Q: Which surface of the iron-sulfur cluster assembly protein CyaY does this 90-residue minibinder cover?

Target: MTESEFLQLSDDIFDRIEQAIDEHGLDADTLRQGNVLEIEFDSGDKVIVNRHAVNQEMWIAAKSGGYHFSRRGEAWIASRDGAEFYATLAEAIRAGSGEAFDFAG

Starting binder: SKHLTPAGQIEEAKKALEKMQYVKNFIISYIKEQPKALTEAEAKEIDASAKTMGNAYFNSISPKQQKKNLPHLEAFLSEIRKAIAEKRSQ

Modelled complex:
Amino acid sequence: MTESEFLQLSDDIFDRIEQAIDEHGLDADTLRQGNVLEIEFDSGDKVIVNRHAVNQEMWIAAKSGGYHFSRRGEAWIASRDGAEFYATLAEAIRAGSGEAFDFAG
Amino acid sequence: SKHLTPAGQIEEAKKALEKMQYVKNFIISYIKEQPKALTEAEAKEIDASAKTMGNAYFNSISPKQQKKNLPHLEAFLSEIRKAIAEKRSQ
């Protein structure tokens, strides 16, 4: 995958996260700064999503731990245990917000 | 955070520093797990992520607590940069 293709895919990921949070009406603020999307909950807890173009990876940093994912087919999969990116992020968002949340569609 | 009591400001600072510690440990583990020495480009990208993530938590606490806890932010960055330098030399 080219760097340009990775940046476009990761931009789409950031857009999807922002849209899903907005559509659920979560009490959470998003802030995008370059390669980082920060999600802050009313509690002050944060989940940070970071993209790494050189290694073509997506990272999640949450209180539960840190995770990194590479593209496998059409999915983003953790090399360590095979967990899927959106499922992992949805769990972190549910834990941070205390509300139901998933990435529908 | 500037609307919290002094004890509340201290508690929020503790929470932020704890989250920074989780992020530090994740970044250092990621660096050590790389199969090859880091390139300059990889090192710069990891350093930028460390600064952004560290500052995201650190800037969330009150100015008084930021001043008091600046050594913790400095240690966070220093430890990650040490891991980067070690992985660059492999």

A: Two binder helices lie across the target's beta strands and the adjoining loop and helical residues, a surface that mixes hydrophobic, polar and charged groups. All structures and binding changes here are computed predictions, with no measurement to confirm them. Each variant is compared with the parent, the best design up to that point.

Q: What does asparagine in place of Ser49 do, in the binder's second helix?

A: It is predicted to weaken binding. Serine hydrogen-bonds to the target's Asn50 and His52, whereas asparagine engages only Asn50, and the binder's Met53 loses its contact with that residue. The starting design remains the parent.

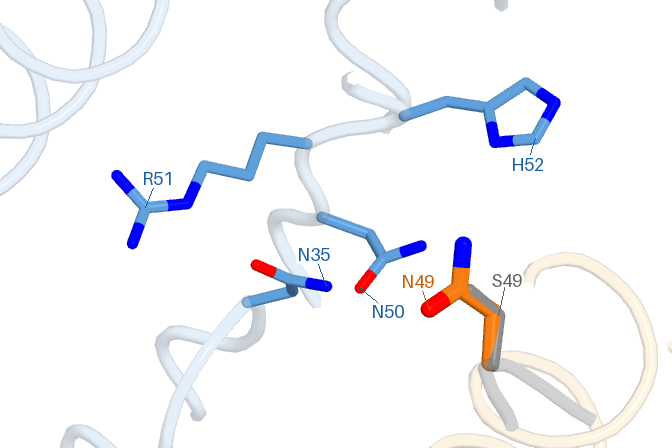
Asparagine (orange) in place of Ser49 (gray), with target residues Asn35, Asn50, Arg51 and His52 in blue. Only one of the repeated predictions is pictured each time, with dashes for its possible hydrogen bonds; a bond that most other predictions lack is treated as absent in the text.

Q: How about arginine in place of Glu12, methionine in place of Ala56 and isoleucine in place of Tyr57?

A: Together they are predicted to strengthen binding, and this becomes the parent. In the first helix, Glu12 has no steady partner, while arginine forms a salt bridge with the target's Glu40, despite the like charge of Lys46 nearby. Methionine trades a backbone hydrogen bond to target Lys46 for packing against Leu31, Gln33, Val36 and Glu38. Isoleucine keeps tyrosine's contacts. The new charge pair and wider coverage plausibly help, but no replacement is tested alone.

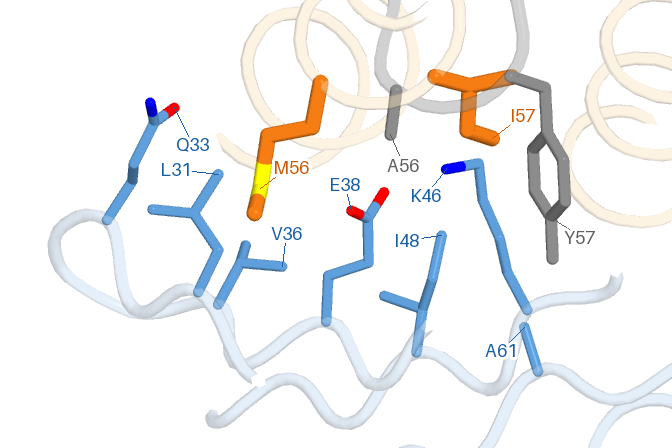
Methionine in place of Ala56 and isoleucine in place of Tyr57, near target Leu31, Gln33, Val36, Glu38, Lys46 and Ile48.

Q: And leucine in place of each of Tyr22, Phe26 and Glu45?

A: That is predicted to weaken binding greatly, so the parent stays. In the parent, Tyr22 touches the target's Lys63, Phe26 rests on Trp59, Gly66 and Tyr67, and Glu45 hydrogen-bonds to His52 and the backbone of Ala53 and Val54. Leucine offers neither a ring nor a polar tip, but the variant has no reliable bound model to show which loss matters.

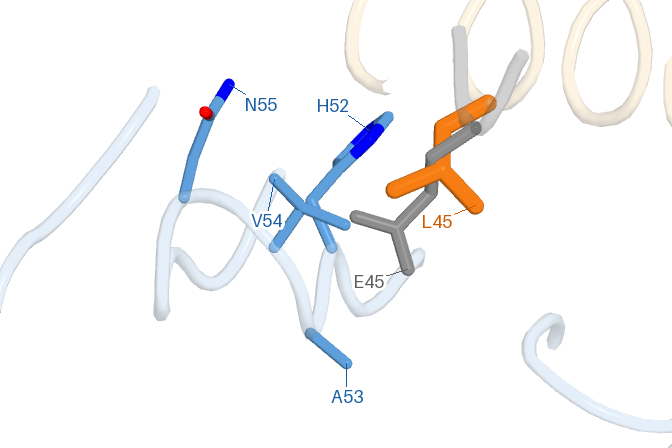
Leucine in place of Glu45, beside target His52, Ala53, Val54 and Asn55.

Q: What does asparagine in place of Ser49 do on the current parent?

A: Here it is predicted to strengthen binding, and it is kept. This parent's serine bonds only to the target's Asn50. Asparagine lies against Asn50 and His52 and hydrogen-bonds to Asn35, His52 and the Arg51 backbone. The same replacement thus has opposite effects in two backgrounds, perhaps because the helix sits slightly differently.

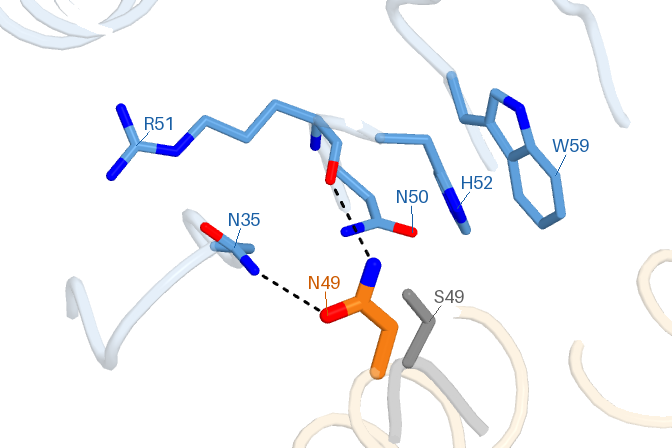
Asparagine in place of Ser49, among target Asn35, Asn50, Arg51, His52 and Trp59.

Q: What about histidine in place of that Asn49?

A: Much weaker binding is predicted, and asparagine stays. Histidine still touches the target's Asn50 and His52, but bonds only to Asn50. Its ring probably cannot reproduce the geometry of the amide's donor and acceptor.

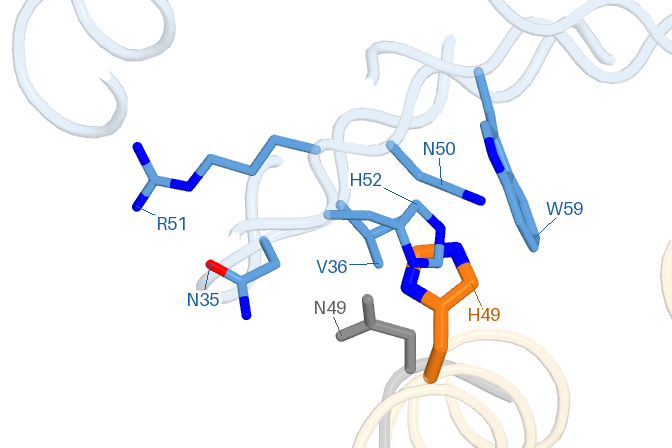
Histidine in place of Asn49, near target Asn35, Asn50, Arg51 and His52.

Q: How does aspartate in place of Glu45 fare?

A: It is predicted to weaken binding and is dropped. Aspartate bonds to the target's His52 but loses the backbone hydrogen bonds to Ala53 and Val54. The charge is the same and the side chain one carbon shorter, so reach seems to matter.

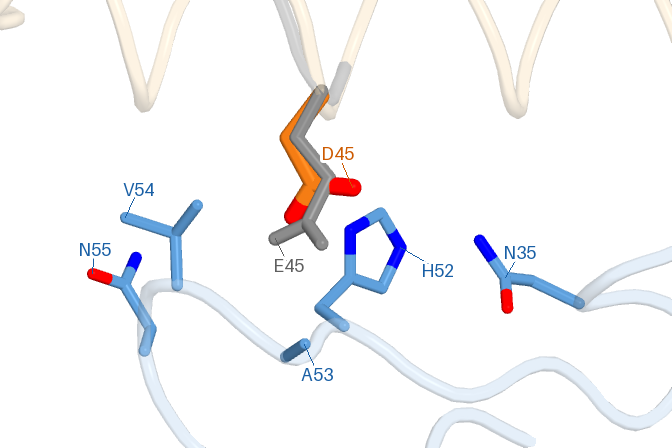
Aspartate in place of Glu45, beside target His52, Ala53 and Val54.

Q: And phenylalanine in place of Glu45?

A: This is predicted to weaken binding sharply, so glutamate remains. No trustworthy placement of the binder emerges. A bulky nonpolar ring cannot accept glutamate's hydrogen bonds from the target backbone, which is a likely reason.

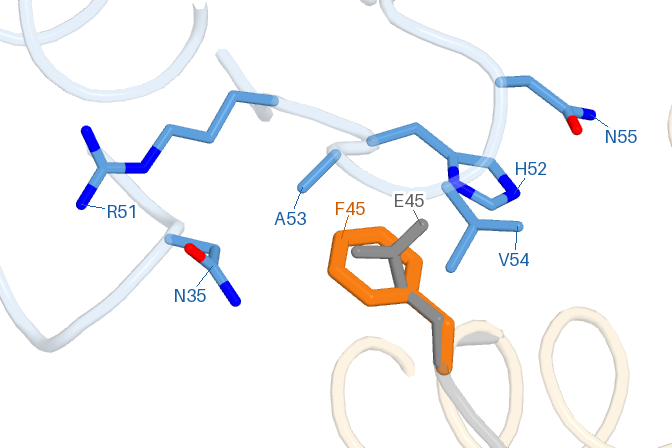
Phenylalanine in place of Glu45, with target His52, Ala53, Val54 and Asn55.

Q: What happens with phenylalanine in place of Met56?

A: Predicted binding weakens greatly, and methionine is retained. The ring touches the target's Gln33, Val36 and Glu38 but misses Leu31. On the binder's other helix, Lys19 and Tyr22 lose their existing bonds to the target backbone, though Lys19 finds another. A rigid ring may shift the binder where flexible methionine adapts.

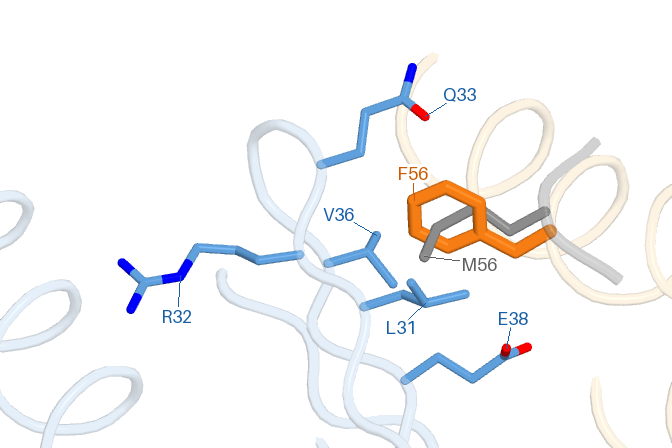
Phenylalanine in place of Met56, near target Leu31, Gln33, Val36 and Glu38.

Q: What of arginine in place of Lys19, phenylalanine in place of Tyr22 and threonine in place of Asn49?

A: The combination is predicted to weaken binding by a wide margin and is set aside. Arginine gains a salt bridge to the target's Asp45, but phenylalanine lacks tyrosine's bond to the Lys46 backbone. Threonine gives up all of asparagine's hydrogen bonds and touches only target Trp59. These polar losses may outweigh the gain.

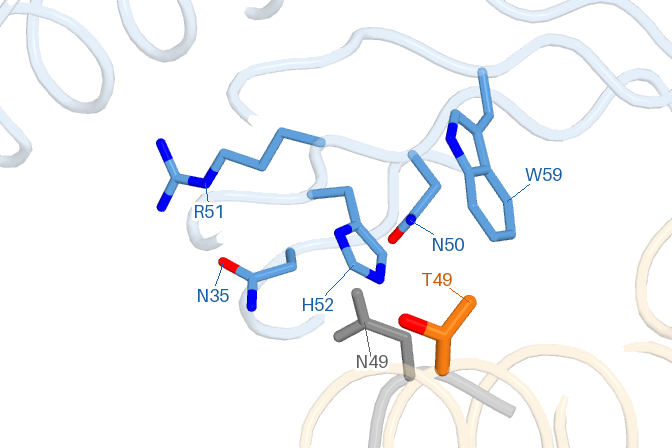
Threonine in place of Asn49, with target Asn35, Asn50, His52 and Trp59.

Q: And leucine in place of Lys19, with glutamine in place of both Phe26 and Ala41?

A: Weaker binding is predicted, leaving the parent unchanged. Leucine loses the bond to the target's Gly44 backbone. Gln26 keeps target Trp59 and Gly66 but loses Ala61 and Tyr67, and Gln41 only grazes the surface. Thinner packing at position 26 is one possible cause.

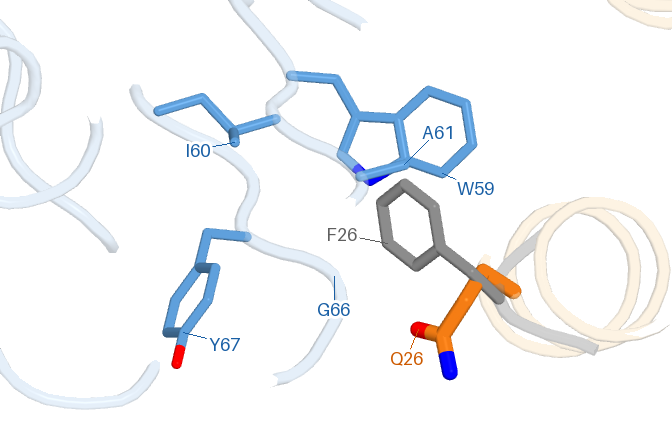
Glutamine in place of Phe26, near target Trp59, Ala61, Gly66 and Tyr67.

Q: What does histidine in place of Lys19 do alone?

A: It is predicted to strengthen binding and joins the parent. Histidine keeps only the contact with the target's Lys46, while the binder's Lys15 gains packing on Gly44 and a salt bridge to Asp45. Removing a positive charge beside Lys46 may help, as may that neighbouring charge pair.

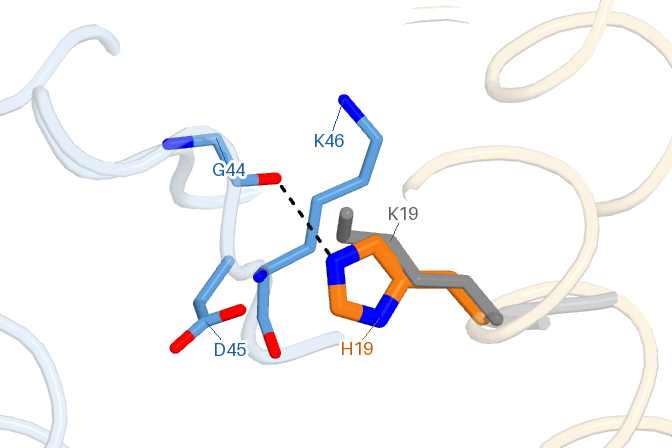
Histidine in place of Lys19, beside target Gly44, Asp45 and Lys46.

Q: How about arginine in place of Lys15, isoleucine in place of Phe26 and aspartate in place of Glu42?

A: These are predicted to weaken binding, and none is kept. Arginine preserves the salt bridge to the target's Asp45, and aspartate the bond to Asn55. Isoleucine, however, loses target Trp59 and Tyr67. The missing aromatic contact is a reasonable suspect, though the variant does not isolate it.

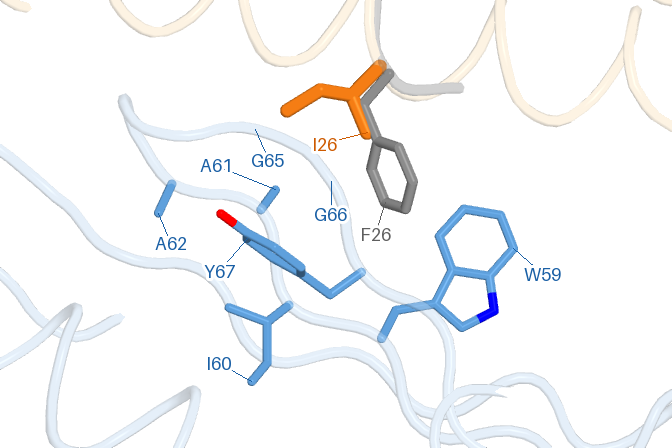
Isoleucine in place of Phe26, among target Trp59, Ala61, Gly65, Gly66 and Tyr67.

Q: And asparagine in place of His19, with valine in place of Ala41?

A: The pair is predicted to strengthen binding, and both carry forward. Asparagine hydrogen-bonds to the target backbone at Gly44 and Lys46, a role that suits a small neutral amide. Valine only brushes target Val54. The contacts point toward asparagine, but the two effects cannot be separated.

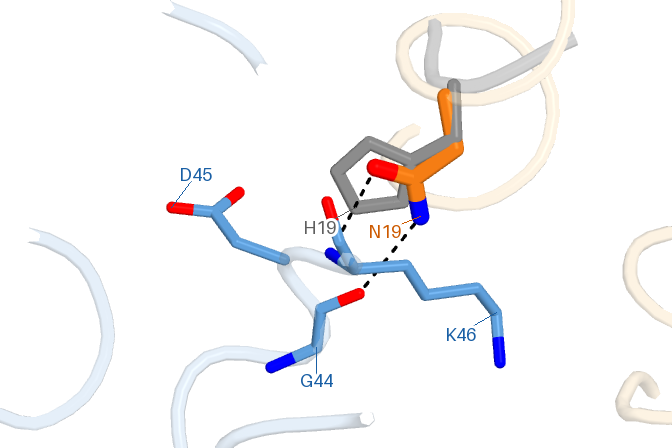
Asparagine in place of His19, with target Gly44, Asp45 and Lys46.

Q: What about glutamine in place of Lys15?

A: Predicted binding is about the same, so lysine stays. Glutamine lies against the target's Gly44 and Asp45, giving up both the attraction to Asp45 and the repulsion from Lys63. Those changes may cancel.

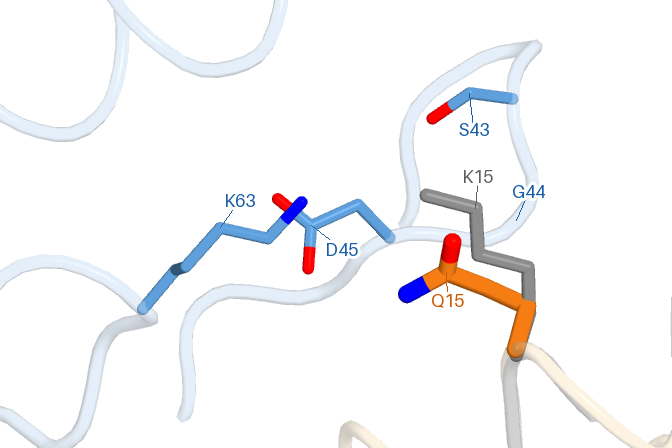
Glutamine in place of Lys15, near target Ser43, Gly44, Asp45 and Lys63.

Q: What follows from lysine in place of Arg12, serine in place of Asn19 and phenylalanine in place of Tyr22?

A: Little change in binding is predicted, and the parent stands. Lysine keeps the salt bridge to the target's Glu40, and phenylalanine the packing on Ala61, Ala62 and Lys63. Binder positions 19 and 22 lose their bonds to the target backbone, perhaps offset by a new one from the binder's Ser60 to Lys46.

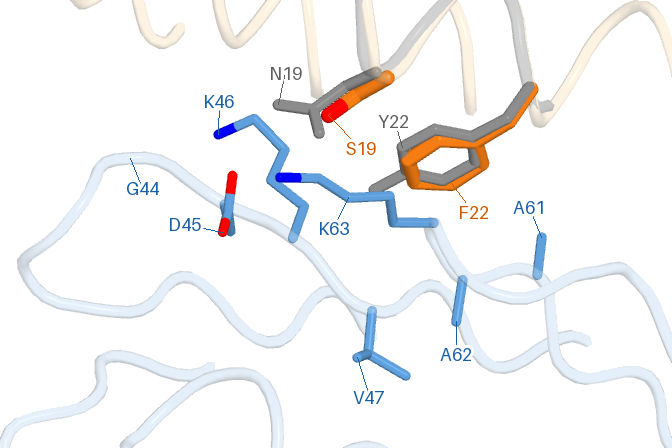
Phenylalanine in place of Tyr22 and serine in place of Asn19, near target Gly44, Lys46, Ala61, Ala62 and Lys63.

Q: And glutamine in place of Glu45?

A: It leaves predicted binding essentially level and is not adopted. Glutamine loses the hydrogen bond to the target's His52 but keeps those to the Ala53 and Val54 backbone. Set beside aspartate, this suggests that length and hydrogen bonding count for more than charge.

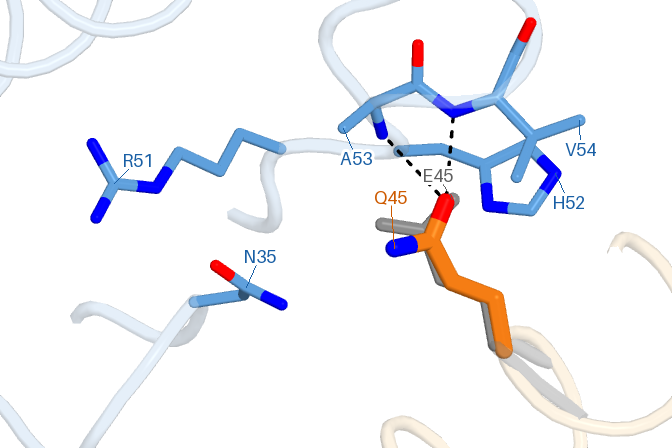
Glutamine in place of Glu45, beside target His52, Ala53 and Val54.

Q: How about phenylalanine in place of Asn19, arginine in place of Tyr22 and threonine in place of Ile27?

A: Binding is predicted to hold roughly steady, and the parent is retained. Phenylalanine exchanges hydrogen bonds for packing on the target's Lys46, Val47, Ile48, Ala61 and Ala62, covering some of the surface that tyrosine vacates. Arginine bonds to the target's Lys63 backbone, and position 27 hardly reaches Trp59 either way. Packing may compensate for the lost bonds.

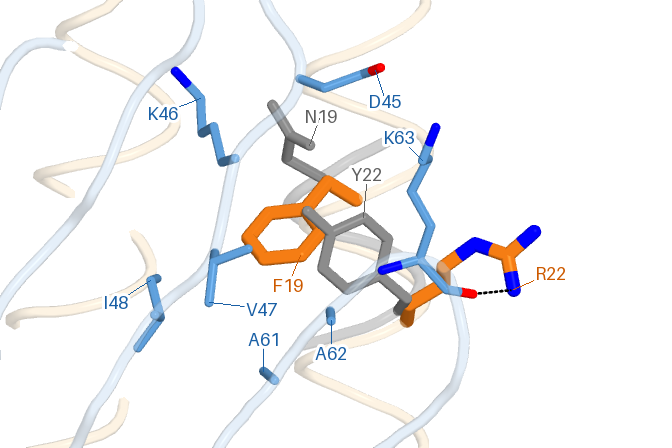
Phenylalanine in place of Asn19 and arginine in place of Tyr22, with target Lys46, Val47, Ile48, Ala61, Ala62 and Lys63.

Q: Which design comes out best overall?

A: The one carrying Arg12, Asn19, Val41, Asn49, Met56 and Ile57. It is predicted to bind far more strongly than the start, with a confidently modelled interface.

Its sequence: SKHLTPAGQIERAKKALENMQYVKNFIISYIKEQPKALTEVEAKEIDANAKTMGNMIFNSISPKQQKKNLPHLEAFLSEIRKAIAEKRSQ

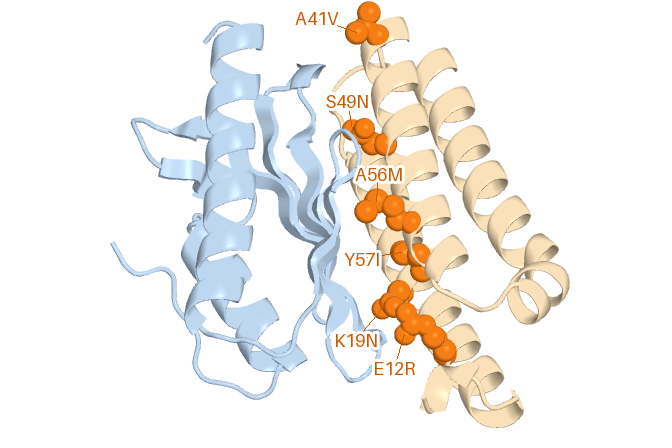
The whole final complex, with the target pale blue, the binder pale orange and side chains that differ from the start as orange spheres.

Q: So what does this target want from a binder?

A: On the binder's second helix, the predictions favor glutamate or glutamine at 45, long enough to reach the target backbone at Ala53 and Val54, and flexible methionine at 56, over target Leu31 and Val36. Asparagine is preferred at 49, but only once Arg12, Met56 and Ile57 are present.

On the first helix, they favor a positive residue at 12 facing target Glu40, and the aromatic Phe26 and Tyr30 around target Trp59. That evidence is less direct, since 12 and 26 change only in combinations and 30 never changes. Position 15 tolerates glutamine, and 19 accommodates several uncharged residues, with asparagine in the best design.

The predictions argue against a shorter or nonpolar side chain at 45, histidine at 49 and phenylalanine at 56, and more tentatively against threonine at 49 or giving up the ring at 26.